Engineer: The site centres on a leucine sitting among the glutamates of a helix. The target is a putative Se/S carrier protein-like domain-containing protein from Bacillota, possibly just one domain of it, and the binder is an antibody Fv.

Target: MLYYIFFKDTKNGQELYQLMKQNGIKCTIAPTPKTEDHCCGISILFYNIEDKALIEKLILENGIEILKFYEKEKDINPNRMRFC

Starting design: VH: EVQLVQSGAEVKKPGESLKISCKGSGYTFTDYYIGWVRQMPGKGLEWMGIIDPLNSVTRYSPSFQGQVTISADKSISTAYLQWSSLKASDTAMYYCARFVLGSPRFDFWGQGTLVTVSS VL: DIQMTQSPSSLSASVGDRVTITCRASQSVGSALNWYQQKPGKAPKLLIYAASRLQSGVPSRFSGSGSGTDFTLTISSLQPEDFATYYCQQLRDYPFTFGQGTKVEVK

The predicted pose of the binder on its target:
């Protein structure tokens, strides 16, 4: 499973990304999957669902605004992913 | 329209088990957490805990850790609050509420479930 | 745990009065503070979130202010339907504690 965090603006996404990296969470900046109605923003991809509890704590403690968490099955054919 | 519909009132004896439910509709259930709040007769609101229905990860207030179980069945858009052995002190109104993480708030509330535990 | 203390515990007011309720946190919660209204036999209703943002469908006579540790809910001109109990809640860190409530009664 691939786990995404969607944002409306880049400031919140960049701030959370730095906090996640500072806390040793494996993550990367990723394109928002095209199938999302609120796409066209920056996203963070993370890999371990166990990290979600710490990510949630970072969001709350630092006043980070997010749109939502999103879960997607891993796509072994990367040309099938369509981004906005 | 967003709705949280809770199961009906319960009258129980000490030592009995109980599981009450909270069914969400009008939104994507797994996009929001569900929290549980207790209100003892004539008293204020107490936050009991919260669940992410996507992965079933829970957090409890220290006052309720080990006292209740919060769970969810995302396939039927339902969260649960459960006791293995009720006490008279569990007599209260119990609310479920939808939590929005990204702008933290409990924006929609169930109607409440009155639980009465008496010998 | 972050303790939330409301003042006053109760107050008496007349229709048309300006009503002010305060909430103090034991440590900074930034702007992560919400206000709820509860009438007897009913579920709480969200009024204000993020200290000062008005929830959809809530009348504009309700307003919130403050940040850090000191917060205020104001009803600019009290209406008959506003006699209720009001709660603050911090959402900065678990557990998401409530204040003890403020009952607004008919004078």
């Amino acid at each position: 499973m691939l786990y995404y965090i969607f944002f409306k603006d880049t400031k919140n996404g960049q701030e959370l990304y730095q906090l996640m990296k500072q806390n040793g969470i494996k993550c990367t900046i990723a394109p928002t999957p095209k199938t999302e109605d609120h796409c066209c923003g920056i996203s963070i991809l993370f890999y371990n669902i166990e990290d979600k509890a710490l990510i949630e704590k970072l969001i709350l403690e630092n006043g980070i605004e997010i749109l939502k968490f999103y879960e997607k099955e891993k796509d072994i054919n990367p040309n099938r992913m369509r981004f906005c | 329209e967003v709705q949280l519909v809770q199961s009906g009132a319960e009258v129980k004896k000490p030592g009995e088990s109980l599981k009450i439910s909270c069914k969400g509709s009008g939104y994507t259930f797994t996009d929001y957490y569900i929290g549980w709040v207790r209100q003892m007769p004539g008293k204020g609101l107490e936050w009991m805990g919260i669940i992410d229905p996507l992965n079933s990860v829970t957090r409890y207030s220290p006052s309720f850790q080990g006292q209740v179980t919060i769970s969810a069945d995302k396939s039927i858009s339902t969260a649960y609050l459960q006791w293995s052995s009720l006490k008279a002190s569990d007599t209260a109104m119990y609310y479920c509420a939808r939590f929005v993480l990204g702008s933290p708030r409990f924006d929609f509330w169930g109607q409440g479930t009155l639980v009465t535990v008496s010998s | 745990d972050i303790q939330m203390t409301q003042s006053p515990s109760s107050l008496s007011a007349s229709v048309g009065d300006r009503v002010t309720i305060t909430c103090r946190a034991s440590q900074s919660v930034g702007s992560a503070l919400n206000w709820y209204q509860q009438k007897p036999g009913k579920a709480p209703k969200l009024l204000i979130y993020a200290a000062s943002r008005l929830q959809s469908g809530v009348p504009s006579r309700f307003s919130g202010s403050g940040s850090g540790t000191d917060f205020t809910l104001t009803i600019s001109s009290l209406q008959p339907e506003d006699f209720a109990t009001y709660y603050c809640q911090q959402l900065r860190d678990y557990p998401f504690t409530f204040g003890q409530g403020t009952k607004v009664e008919v004078k």

Analyst: Every structure and binding outcome here is computed by a model rather than measured. Numbering is sequential along each chain; H: and L: mark the binder's heavy and light chains, and unprefixed residues are the target's. Your leucine, Leu60, starts out against H:Leu101, H:Pro104, L:Tyr94 and L:Phe96.

Engineer: How would you label H:Leu101→Lys, in CDR-H3: gain, loss or neutral?

Analyst: A large predicted loss. The leucine rests against Glu56, Ile59, Leu60 and Phe69, whereas the mutant has no reliable pose. Burying a charge in this mostly hydrophobic patch is probably too costly.

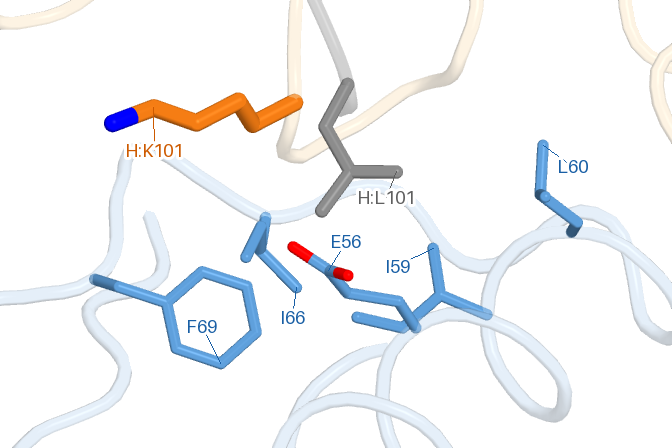
H:Leu101→Lys beside Glu56, Ile59, Leu60, Ile66 and Phe69, with the old side chain gray, the new one orange and target residues blue. Throughout, dashed lines are the polar contacts of just the one model drawn; the discussion ignores those that don't recur across predictions.

Engineer: Should I expect L:Tyr94→Asp, in CDR-L3, to boost binding?

Analyst: No, expect a steep decline. The tyrosine hydrogen-bonds to Glu56 and lies against it and Leu60. With aspartate, the model cannot place the binder confidently, plausibly because the ring is gone and one acid would face another.

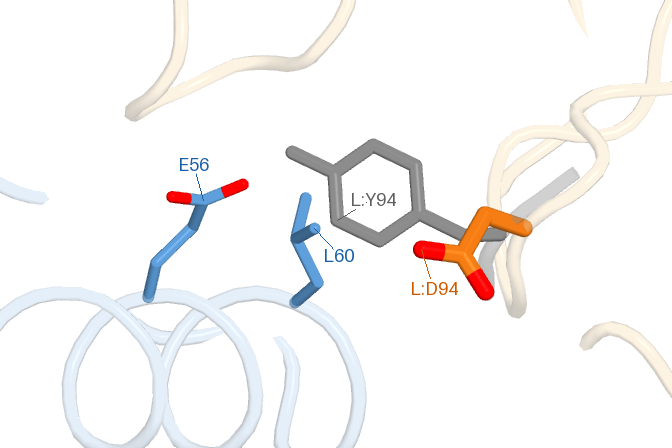
L:Tyr94→Asp laid onto the earlier design's pose, with Glu56 and Leu60.

Engineer: Does L:Phe96→Trp, in the same loop, outperform the best design so far?

Analyst: No, it is predicted to underperform badly. Phenylalanine contacts Leu60, and tryptophan yields no trustworthy complex. I infer that the larger ring does not fit.

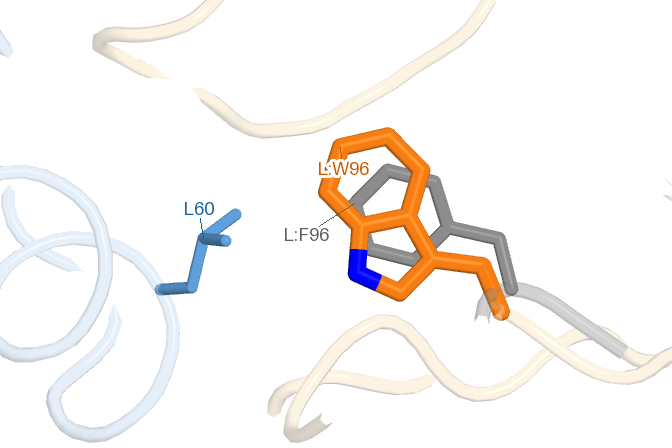
L:Phe96→Trp next to Leu60.

Engineer: Would L:Gly30→Arg, in CDR-L1, be a gain or a loss?

Analyst: A predicted gain, and it is carried forward. Glycine makes no steady contact, while arginine hydrogen-bonds to the backbone of Leu60 and Glu61. They lie near the helix's C-terminal end, where exposed carbonyls likely welcome a long, positive donor.

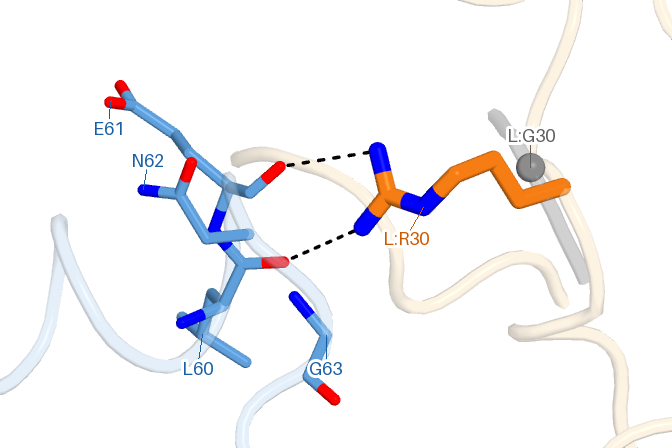
L:Gly30→Arg with Leu60, Glu61, Asn62 and Gly63.

Engineer: What label does L:Arg92→Phe, in CDR-L3, get?

Analyst: Neutral in the model, so arginine stays. Here it only grazes Leu60 and Glu61, while phenylalanine leans on Glu61. Elsewhere, H:Leu54, H:Val57 and H:Arg59 gain packing, but H:Gly102 loses its backbone hydrogen bond with Ile66. These changes may cancel out.

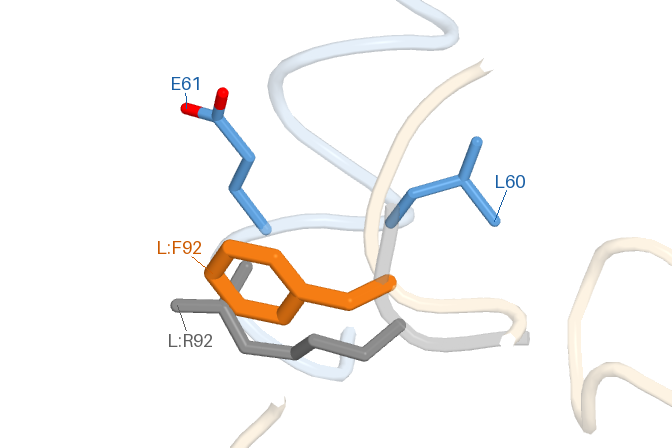
L:Arg92→Phe beside Leu60 and Glu61.

Engineer: Should I expect a boost from H:Ser103→Lys, in CDR-H3?

Analyst: No, expect about the same binding, and it is not kept. Serine has no steady partner; lysine lies against Glu65 and forms a salt bridge with it. It also approaches the positive Lys8, and the H:Gly102 bond to Ile66 disappears, perhaps offsetting the bridge.

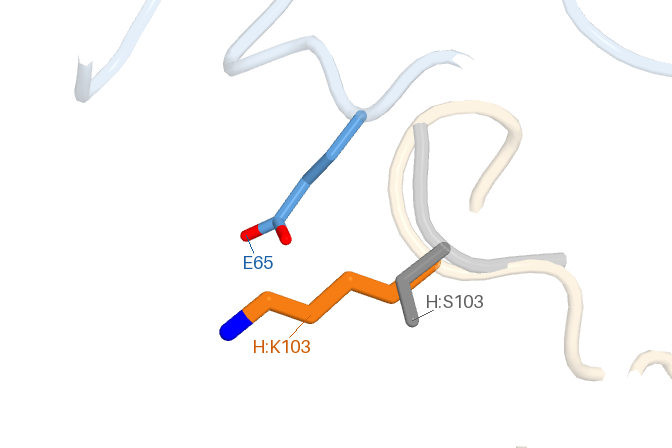
H:Ser103→Lys next to Glu65.

Engineer: Does H:Leu101→Met outperform the best design so far?

Analyst: No, it underperforms in the prediction. Methionine still touches Glu56 and Leu60 and reaches Ile66, but gives up Ile59 and Phe69. Although H:Asp31 gains packing against Lys68, branched leucine seems to fill this patch better than a flexible, unbranched chain.

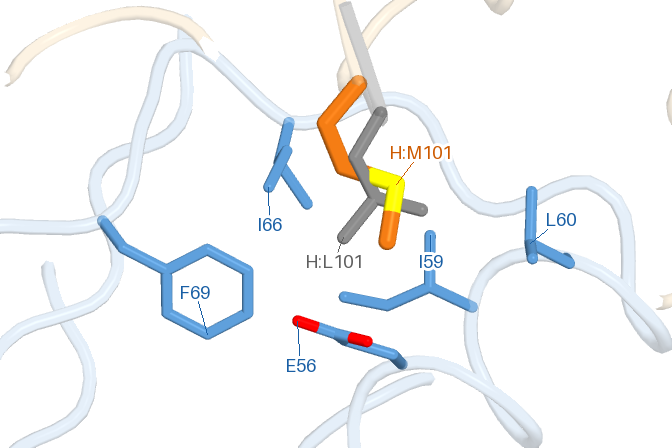
H:Leu101→Met among Glu56, Ile59, Leu60, Ile66 and Phe69.

Engineer: Would L:Phe96→Glu be a gain or a loss?

Analyst: A large modelled loss. The ring against Leu60 is removed, and no dependable pose emerges. Since tryptophan also fares badly, this position appears to need both a nonpolar side chain and a particular size.

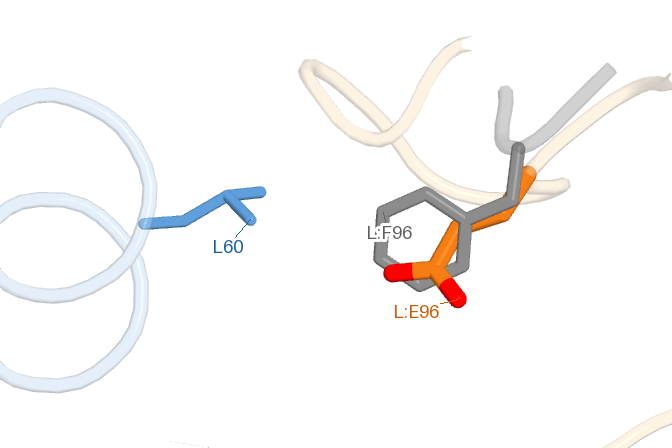
L:Phe96→Glu next to Leu60.

Engineer: Is H:Asp52→Asn, in CDR-H2, a gain, a loss or neutral?

Analyst: A loss, and predicted to be large. Aspartate sits against Lys52 in a salt bridge; with asparagine, the binder's placement becomes uncertain. The two are nearly the same shape, which points to the charge as what matters.

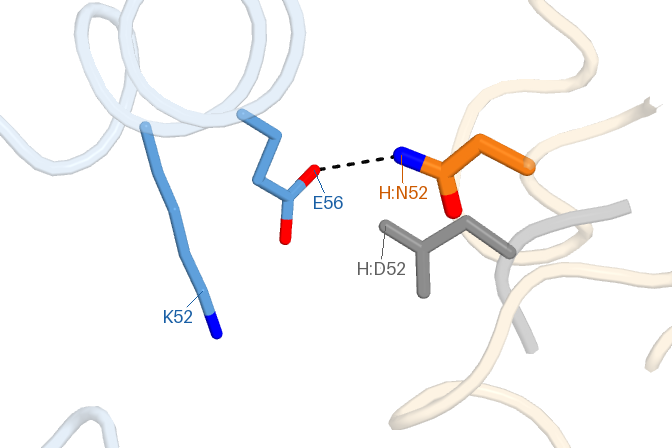
H:Asp52→Asn with Lys52 and Glu56.

Engineer: Should I expect H:Asn55→Asp, in that same loop, to boost binding?

Analyst: Yes, a boost is predicted, and it joins L:Arg30 in the best design so far. Asparagine only brushes Ile49 and Lys52; aspartate packs against both and forms a salt bridge with Lys52. H:Leu54 also picks up Phe69, and H:Val57 picks up Lys52. Together these apparently outweigh the nearby negative Glu71 and the loss of the H:Gly102 bond to Ile66.

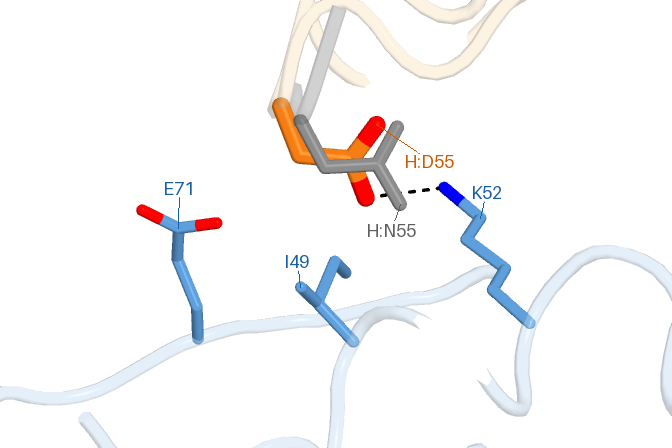
H:Asn55→Asp with Ile49, Lys52 and Glu71, the old binder laid onto the new pose.

Engineer: Does L:Asp93→Thr, in CDR-L3, outperform that design?

Analyst: Yes, it is predicted to, and the substitution is kept. Aspartate forms a salt bridge with Lys57 but sits close to the negative Glu61, which neutral threonine just skims. Relieving that repulsion may be worth more than both the bridge and a hydrogen bond lost between H:Arg59 and the Ala53 backbone.

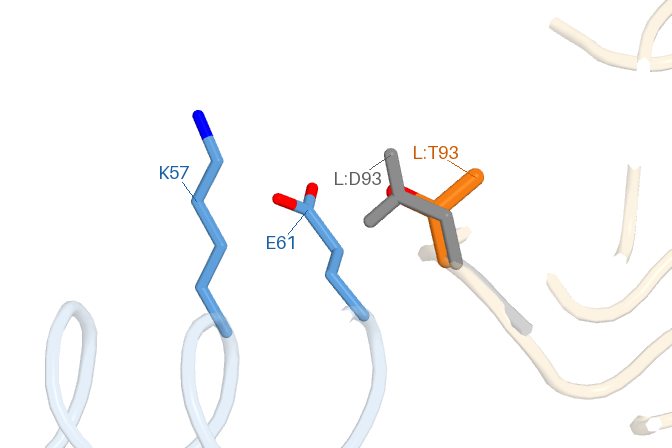
L:Asp93→Thr beside Lys57 and Glu61.

Engineer: With that threonine next door, would L:Arg92→Phe be a gain or a loss?

Analyst: Neither one, by the prediction, so arginine remains. Both side chains rest on Glu61, but only arginine hydrogen-bonds to its backbone. Added packing may compensate: H:Leu101 meets Ile66, L:Thr93 meets Glu61 and L:Tyr94 meets Glu56.

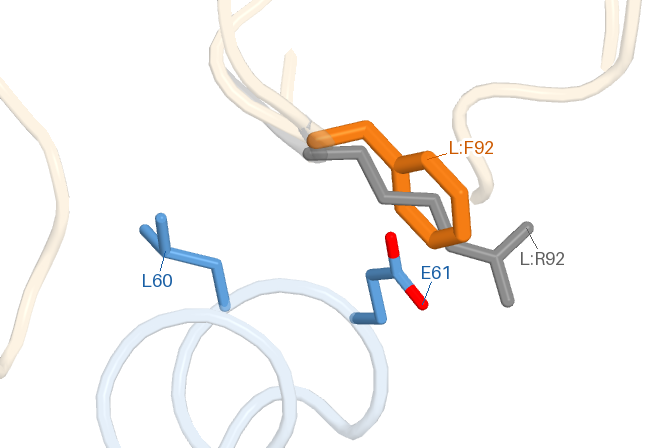
L:Arg92→Phe with Leu60 and Glu61.

Engineer: How would you label L:Arg53→Lys, in CDR-L2?

Analyst: Neutral as computed, and it is not adopted. Arginine has no steady contact in this design, whereas lysine forms a salt bridge with Glu65. Competition from water may leave that pair worth little.

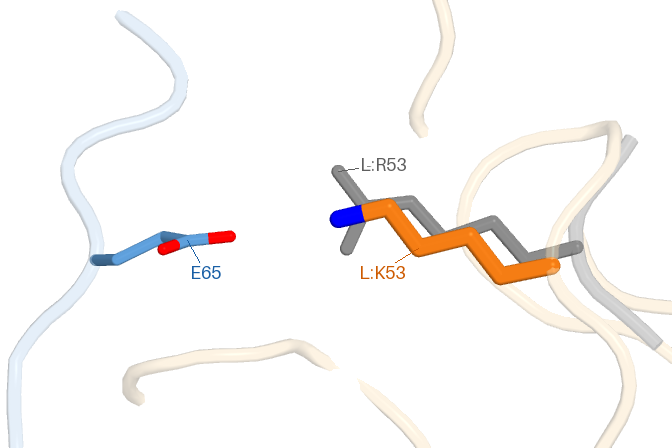
L:Arg53→Lys next to Glu65.

Engineer: Should I expect H:Val100→Asp, in CDR-H3, to boost binding?

Analyst: No, expect a decline. Neither residue consistently touches the target, and neighbouring H:Leu101 even gains contact with Ile66, so the contacts do not explain this result.

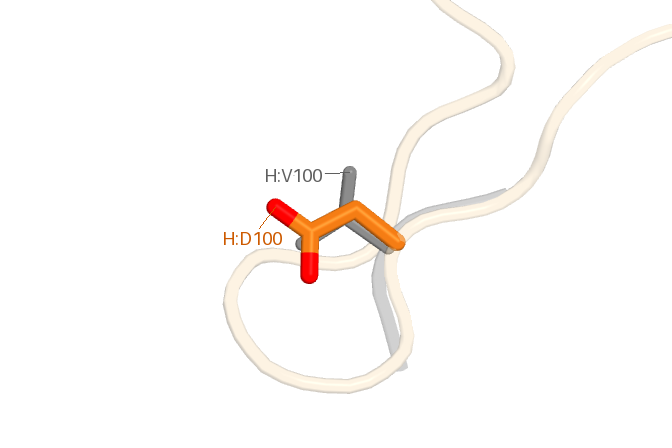
H:Val100→Asp, with no target residue close enough to be drawn.

Engineer: Does H:Ser103→Lys, made on the best design so far, now outperform it?

Analyst: No, they are predicted to perform alike, and serine stays. Lysine again reaches Glu65 where serine has no steady contact, this time without a salt bridge. Touching Glu65 seems to add little.

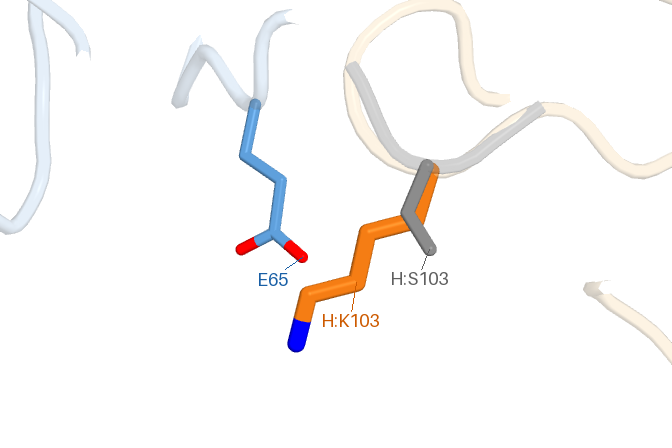
H:Ser103→Lys beside Glu65.

Engineer: Would H:Pro104→Ala, also in CDR-H3, be a gain or a loss?

Analyst: A large predicted loss. Proline presses against Leu60, which alanine scarcely reaches, though H:Leu101 gains contact with Ile66. The ring probably helps enclose Leu60 and may also hold the loop in shape.

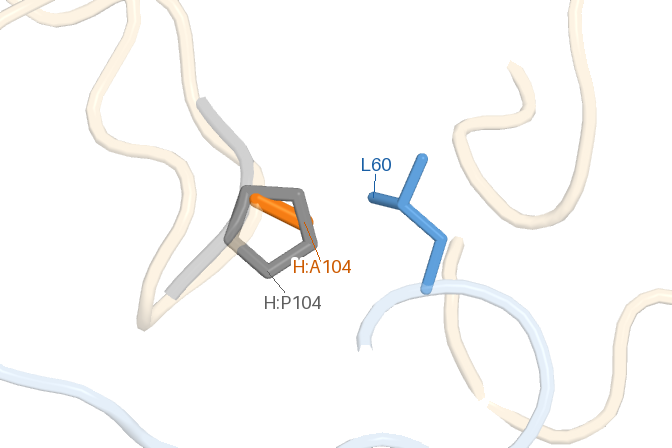
H:Pro104→Ala next to Leu60.

Engineer: Which design comes out best overall?

Analyst: The mutant combining L:Gly30→Arg, H:Asn55→Asp and L:Asp93→Thr. It is predicted to bind far better than the start, with a confidently modelled interface.

Its sequence: VH: EVQLVQSGAEVKKPGESLKISCKGSGYTFTDYYIGWVRQMPGKGLEWMGIIDPLDSVTRYSPSFQGQVTISADKSISTAYLQWSSLKASDTAMYYCARFVLGSPRFDFWGQGTLVTVSS VL: DIQMTQSPSSLSASVGDRVTITCRASQSVRSALNWYQQKPGKAPKLLIYAASRLQSGVPSRFSGSGSGTDFTLTISSLQPEDFATYYCQQLRTYPFTFGQGTKVEVK

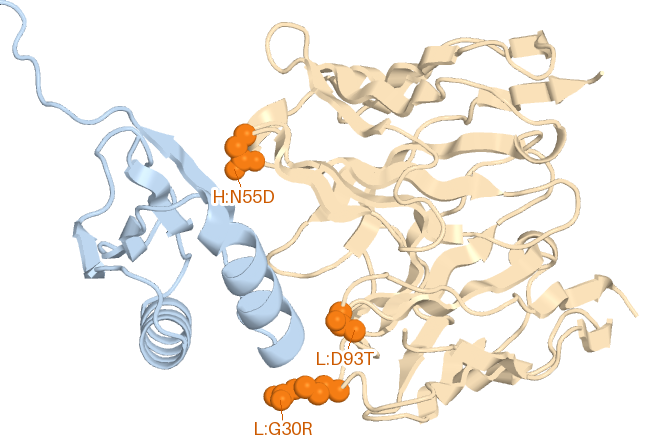
The whole final complex, with the target pale blue, the binder pale orange and side chains that differ from the start as orange spheres.

Engineer: So what does this target want from a binder?

Analyst: The predictions favor a closely fitted nonpolar cluster around Leu60: leucine at H:101, proline at H:104, phenylalanine at L:96, and tyrosine at L:94, which also hydrogen-bonds to Glu56. They favor acids at H:52 and H:55 to pair with Lys52, and a neutral residue at L:93 near Glu61. Arginine is preferred over glycine at L:30, although its backbone hydrogen bonds are not among the final design's contacts.

They are indifferent to phenylalanine at L:92 and to lysines reaching Glu65. They advise against putting charges into the Leu60 cluster, enlarging L:Phe96, trimming H:Pro104, trading H:Leu101 for methionine, neutralizing H:Asp52 or placing aspartate at H:100.